A methionine, long, flexible and hydrophobic, lies among the helices that form one face of an anti-sigma factor antagonist from Cyanophyceae. That face is the site for a nanobody binder. Every complex described here is a model, and every binding outcome is a prediction rather than a measurement.

Target: MIKVIELSGILDGTQVDAFHQQIGEALETGASVILVDLEKVTFMDSSGLGALASAHKKVRAAGKRLSFCSIGEQVKILFELTSMDQVFEVFPNREAFDQTVLSGAVS

Starting nanobody: QVQLQESGGGLVQPGGSLRLSCAASGFTSSILVMRWYRQAPGEEREFVAFIFVSVDLTNYADSVKGRFTISRDNGKNTLYLQMNSLKPEDTAVYFCVAVLRDLRLSWGQGTQVTVSS

A model of the two together, with the target as the first chain:
Amino acid sequence: MIKVIELSGILDGTQVDAFHQQIGEALETGASVILVDLEKVTFMDSSGLGALASAHKKVRAAGKRLSFCSIGEQVKILFELTSMDQVFEVFPNREAFDQTVLSGAVS
Amino acid sequence: QVQLQESGGGLVQPGGSLRLSCAASGFTSSILVMRWYRQAPGEEREFVAFIFVSVDLTNYADSVKGRFTISRDNGKNTLYLQMNSLKPEDTAVYFCVAVLRDLRLSWGQGTQVTVSS
Repeated sequence: MIKVIELSGILDGTQVDAFHQQIGEALETGASVILVDLEKVTFMDSSGLGALASAHKKVRAAGKRLSFCSIGEQVKILFELTSMDQVFEVFPNREAFDQTVLSGAVS
Repeated sequence: QVQLQESGGGLVQPGGSLRLSCAASGFTSSILVMRWYRQAPGEEREFVAFIFVSVDLTNYADSVKGRFTISRDNGKNTLYLQMNSLKPEDTAVYFCVAVLRDLRLSWGQGTQVTVSS
């Protein structure tokens, strides 16, 4: 089961609790893959990045897959400068995710 | 400003262990990520390990997984790299790097690790 979580606007400390709740609910409902769609996120600060890192740690500890897609330029630079691009699985867009994760599972 | 000072390098036999330290000073509350890199003579700088400090999320290069452990001492703002089962290919200058909340980088001066019989 795949759960898509769409975030928007400025991803900062004010969104942390809501995001963590969405991750927890996805895991509790049996998601094996969680896709976080960042297309509508225009800016992310260090608190927002910490929320993504915490979610990554939690989802991987549950033996599940966390992926991101559609990151903007500011987010891309943040990931690169913090080395989170070496940790996070990021797709250019939702279509690329579907082609790799969903289509790769069928012949 | 953040200043980094590595220590703990030296000569060790294959199979031995060393513990590197990276002492941070200055505005250390601004540190978001701490990293270890290494560079062997004539080679490019290679990622070794990092820690995202607020959640203790760690990652390692494949070449060191299971042998190296990154950790830190909150009370002293000191990053450690415990290196076990050392091999000759681990010979390099090891650098500590801090990524700050404003995304600037601070580099240490490096400490030499030599693994030979």

Residues are numbered sequentially along each chain, not by an antibody scheme. Each design is compared with the template, the best design so far, and its substitutions carry forward only if it becomes the new template.

What happens with leucine in place of the binder's Val55, in CDR2? Computed binding goes down. Like valine, leucine rests on the target's Ala53 and Ser54 and makes a backbone hydrogen bond to its Lys57, but the binder's Val33 loses contact with target Thr82. The longer side chain may shift the binder without reaching anything new.

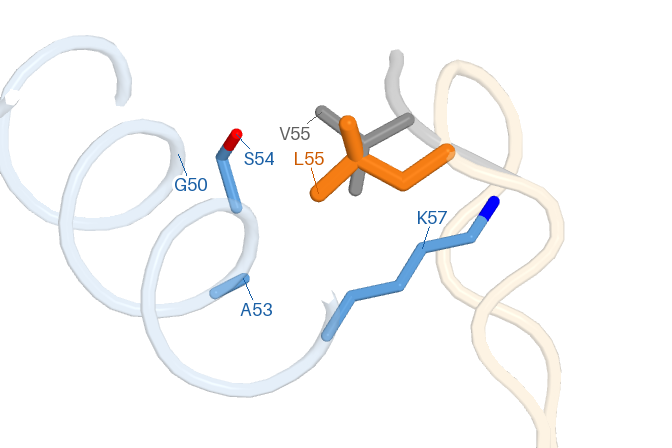
Leucine in place of Val55 near target Ala53, Ser54 and Lys57, with the old side chain gray, the new one orange and target residues blue. Dashes in these pictures mark polar contacts in a single prediction; only those that persist from model to model count as bonds in the text.

And with aspartate in place of Val55? Predicted binding is greatly reduced, and the model finds no reliable pose. Although the target's Lys57 is nearby, a carboxylate is probably costly to bury where valine covers Ala53 and Ser54.

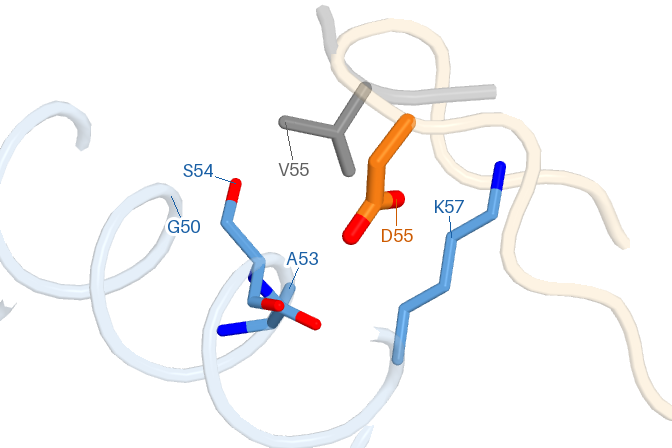
Aspartate in place of Val55, with target Ala53, Ser54 and Lys57.

How does phenylalanine in place of Leu103, in CDR3, fare? Predicted binding is improved, and this design becomes the template. Leucine touches the target's Leu78 and Leu81. The ring keeps Leu78, gives up Leu81 and adds Asp45, Ser46, Leu49 and Thr82, apparently bridging parts of the site that leucine cannot span.

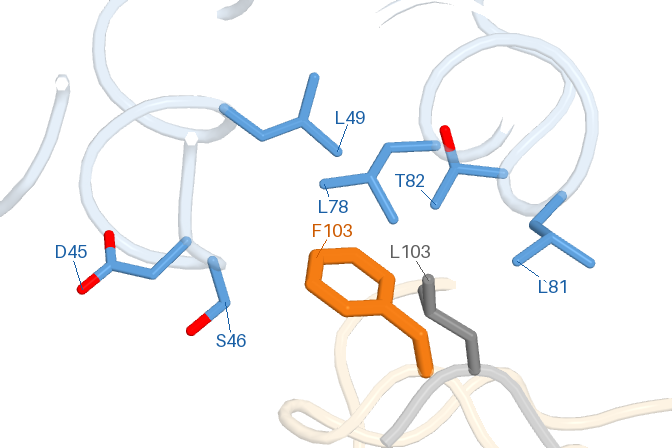
Phenylalanine in place of Leu103, with target Asp45, Ser46, Leu49, Leu78, Leu81 and Thr82.

What about phenylalanine in place of Leu57, in CDR2? The modelled interaction gets weaker. In the template, leucine lies against the target's Ala53, His56 and Met84, the methionine of the site. The ring trades Ala53 for Val87, perhaps because it is too rigid to tuck in beside the helix.

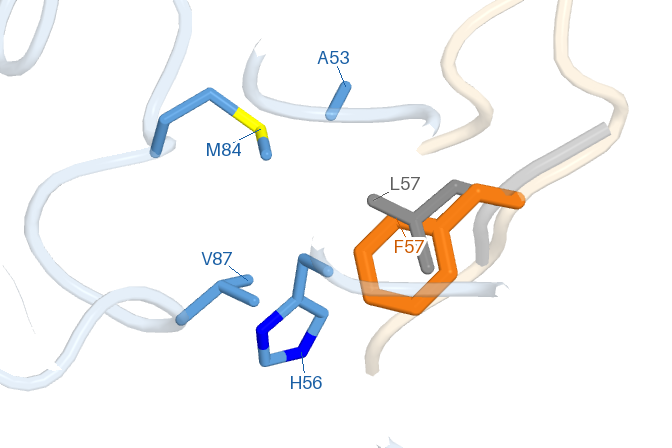
Phenylalanine in place of Leu57, with target Ala53, His56, Met84 and Val87.

What follows from alanine in place of Val33, in CDR1? The substitution is predicted to be damaging. Valine touches the target's Thr82, whereas alanine keeps no consistent contact. The binder's Phe50 picks up Thr82, its Leu57 reaches target Val87 and its Asn59 hydrogen-bonds to the backbone of target Gln86, but this rearrangement seems not to compensate.

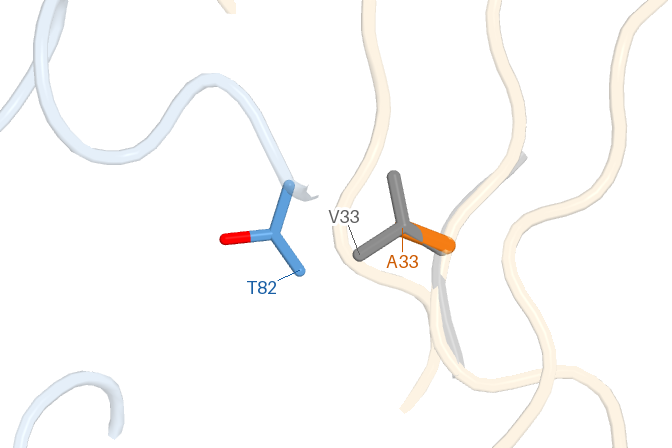
Alanine in place of Val33, with target Thr82.

How does the design do with threonine in place of Phe52, in CDR2? Computed binding goes down sharply. Phenylalanine covers the target's Leu49, Gly50, Ala53 and Met84, while threonine retains only Met84, and neighboring contacts reshuffle. Glycine and alanine leave a shallow hollow on a helix, which a flat ring probably fills far better than a short side chain.

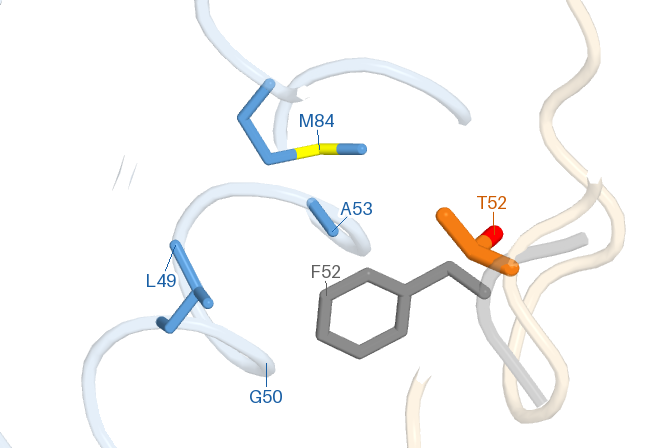
Threonine in place of Phe52, with target Leu49, Gly50, Ala53 and Met84.

And tryptophan in place of Phe52? This design is predicted to bind far worse. Tryptophan keeps the old contacts and adds the target's Thr82, but the binder's Val55 comes away from target Ala53. The larger ring may overfill the hollow, though the contacts alone hardly explain so large a drop.

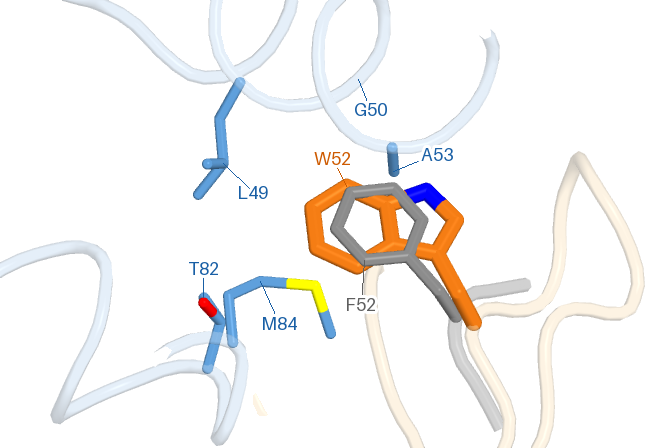
Tryptophan in place of Phe52, with target Leu49, Gly50, Ala53, Thr82 and Met84.

What does asparagine in place of Asp56, in CDR2, do? Predicted binding is essentially unchanged, so the template stays. Either residue merely brushes the target's Lys57, which suggests that the negative charge contributes little.

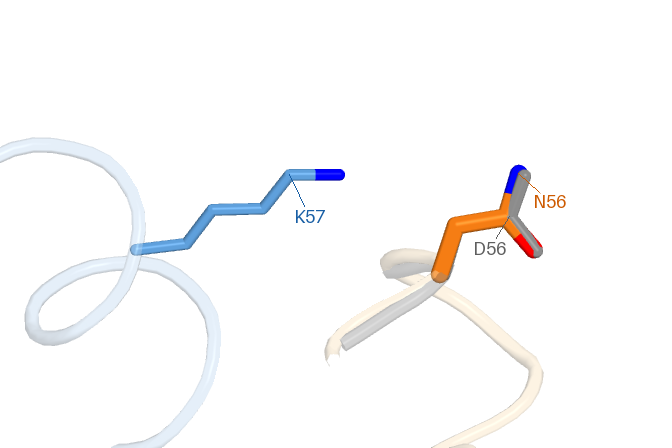
Asparagine in place of Asp56, with target Lys57.

What comes of combining tryptophan in place of Phe52, leucine in place of Val55 and, in CDR3, lysine in place of Arg101? Predicted binding is reduced. The CDR2 positions keep their partners, lysine makes a backbone hydrogen bond to the target's Ser46 where arginine rests against it, and binder Val33 again leaves target Thr82. The drop is smaller than with tryptophan alone, so the effects do not simply add.

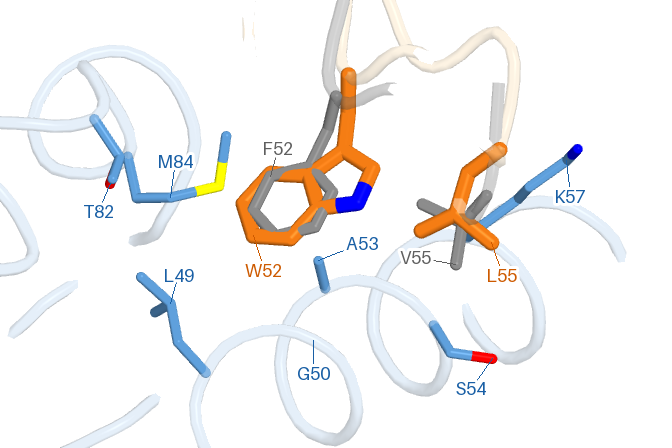
Tryptophan in place of Phe52 and leucine in place of Val55, with target residues including Leu49, Ala53, Lys57 and Met84.

How about glutamate in place of Arg35 in CDR1, glycine in place of Asp56 and tyrosine in place of Phe103? The modelled interaction gets much weaker, with no dependable pose. Arginine hydrogen-bonds to the target's Ser83 and the backbone of its Leu81, a donor role that glutamate cannot fill. Tyrosine brings a hydroxyl to a partly hydrophobic patch, and glycine may loosen CDR2, so blame cannot be assigned.

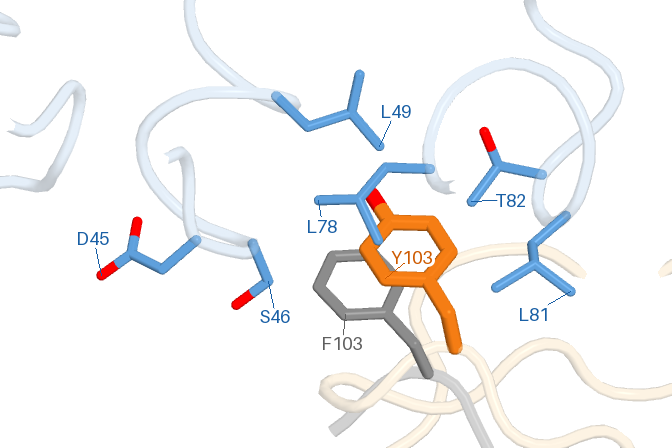
Tyrosine in place of Phe103, laid onto the template's pose, with target residues including Asp45, Leu49, Leu78 and Thr82.

What happens with isoleucine in place of Phe52 and, in CDR3, isoleucine in place of Val99 and tyrosine in place of Arg101? Computed binding goes down steeply. Position 99 still only grazes the target's Leu81 and Thr82, and tyrosine adds a backbone hydrogen bond at its Ser46. Position 52 keeps only target Met84, while binder Phe50 and Asn59 lose target Met84 and Val87, respectively. The resemblance to threonine at 52 makes the missing ring a likely cause.

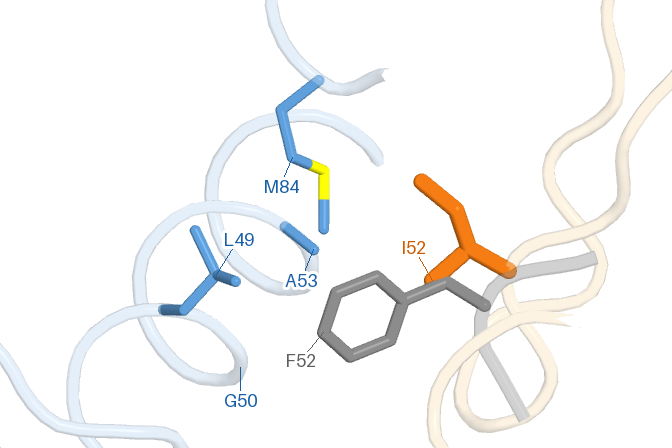
Isoleucine in place of Phe52, with target Leu49, Gly50, Ala53 and Met84.

What about threonine in place of Val99, lysine in place of Arg101 and valine in place of Leu105, all in CDR3? The set is predicted to be advantageous and becomes the template. Threonine, shaped like valine but carrying a hydroxyl, settles against the target's Leu81 and Thr82 and hydrogen-bonds to the Leu81 backbone. Position 101 stays on target Ser46, and 105 still skims Leu81. Target Ser83 loses binder Phe50 but gains Phe47 and a hydrogen bond from Tyr37, both framework residues, while binder Arg35 reaches Thr82. Tighter contact here plausibly helps, but no single substitution can be credited.

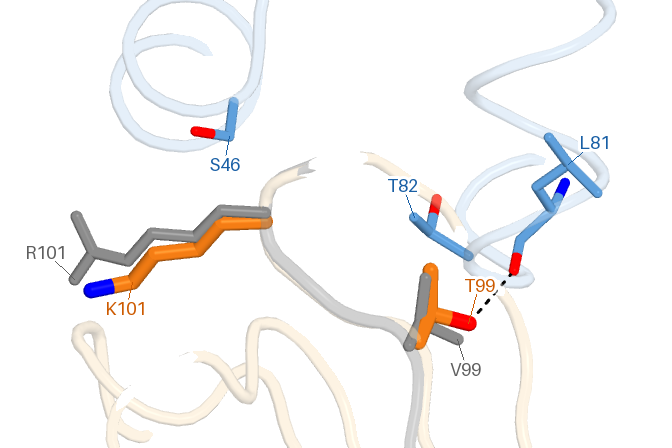
Threonine in place of Val99 and lysine in place of Arg101, with target Ser46, Leu81 and Thr82.

How do phenylalanine in place of Leu57, aspartate in place of Thr99 and isoleucine in place of Phe103 fare together? This design is predicted to bind much worse, and its placement is uncertain. Phenylalanine at 57 is already unfavorable alone. Aspartate may suit the backbone of target Leu81 poorly, and isoleucine may not span the surface between target Asp45 and Thr82.

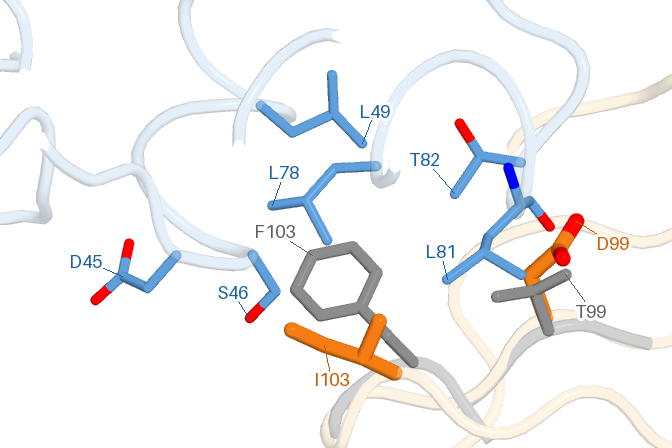
Isoleucine in place of Phe103 and aspartate in place of Thr99, laid onto the template's pose, with target residues including Asp45, Leu78, Leu81 and Thr82.

What results from alanine in place of Val33, lysine in place of Leu57 and, also in CDR2, valine in place of Thr58? Predicted binding is strongly reduced, and no trustworthy pose emerges. Alanine repeats an unfavorable change, and lysine could be repelled where leucine now touches the target's Ala53, His56 and Lys57. Threonine's hydrogen bond to target Arg60 involves backbone, so valine's role is unclear.

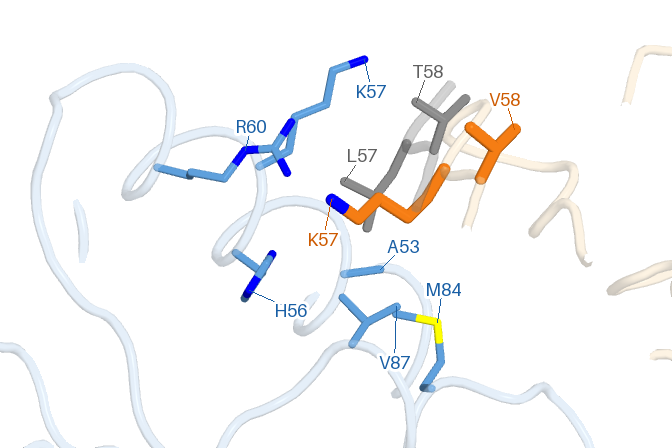
Lysine in place of Leu57 and valine in place of Thr58, with target residues including Ala53, His56, Lys57 and Arg60.

What does isoleucine in place of Val55 do? Computed binding goes up, giving a new template. Isoleucine keeps the target's Ala53 and Ser54 and the backbone hydrogen bond to its Lys57, though it no longer packs against that lysine. Binder Asp56 loses a backbone hydrogen bond to Lys57, and binder Phe103 leaves target Leu49, so the contacts do not explain the gain. Unlike leucine, isoleucine retains valine's branch next to the backbone, which may let it add bulk while preserving the loop's shape.

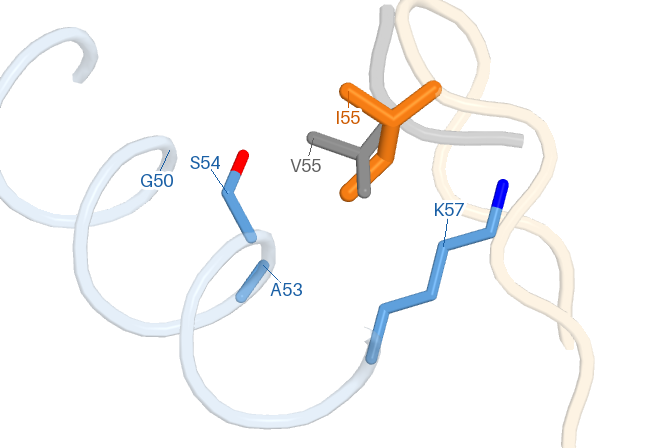
Isoleucine in place of Val55, with target Ala53, Ser54 and Lys57.

What about methionine in place of Arg35, histidine in place of Ile55 and phenylalanine in place of Thr99? The combination is predicted to be severely damaging, with no settled pose. Methionine and phenylalanine cannot supply the side-chain hydrogen bonds available to arginine and threonine around the target's Leu81 and Ser83. Histidine puts a polar ring by target Ala53. Any of these could contribute.

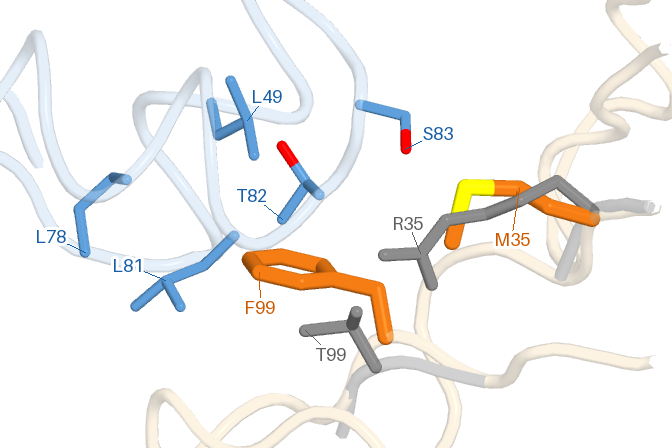
Phenylalanine in place of Thr99 and methionine in place of Arg35, laid onto the template's pose, with target residues including Leu81, Thr82 and Ser83.

And glycine in place of Leu32 in CDR1, leucine in place of Ile55 and histidine in place of Lys101? The modelled interaction gets far weaker, and the binder cannot be placed with confidence. Glycine removes a side chain that leans on the target's Ser46, which Lys101 only grazes, and leucine at 55 is already unfavorable against valine. Their separate shares are unknown.

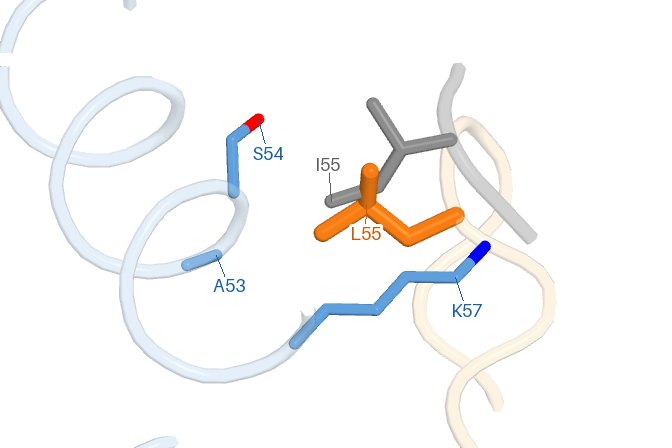
Leucine in place of Ile55, with target Ala53, Ser54 and Lys57.

The best design overall carries Ile55, Thr99, Lys101, Phe103 and Val105. It is predicted to bind far better than the starting nanobody, and its interface is modelled with confidence.

Final nanobody: QVQLQESGGGLVQPGGSLRLSCAASGFTSSILVMRWYRQAPGEEREFVAFIFVSIDLTNYADSVKGRFTISRDNGKNTLYLQMNSLKPEDTAVYFCVATLKDFRVSWGQGTQVTVSS

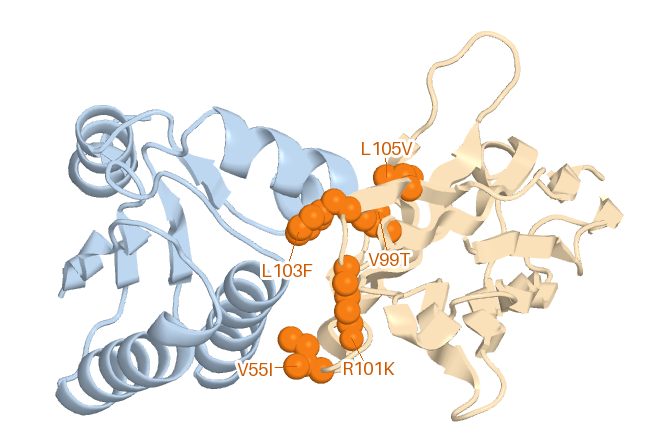
The final complex, with the target pale blue, the binder pale orange and the side chains that differ from the start as orange spheres.

For this target, the predictions favor closely fitted hydrophobic side chains bordered by hydrogen bonds. The binder's Phe52 covers target Leu49, Gly50, Ala53 and Met84, and its Phe103 spans target Asp45, Ser46, Leu78 and Thr82. Branched aliphatic residues suit the flanks: binder Ile55 and Leu57 by target Ala53, and binder Val33 on target Thr82. The target's Leu81 backbone and Ser83 appear to want hydrogen-bond partners, supplied by binder Arg35, Tyr37 and Thr99, although none is tested alone. The predictions argue against shrinking or enlarging binder position 52, leucine or aspartate at 55, phenylalanine at 57 and alanine at 33.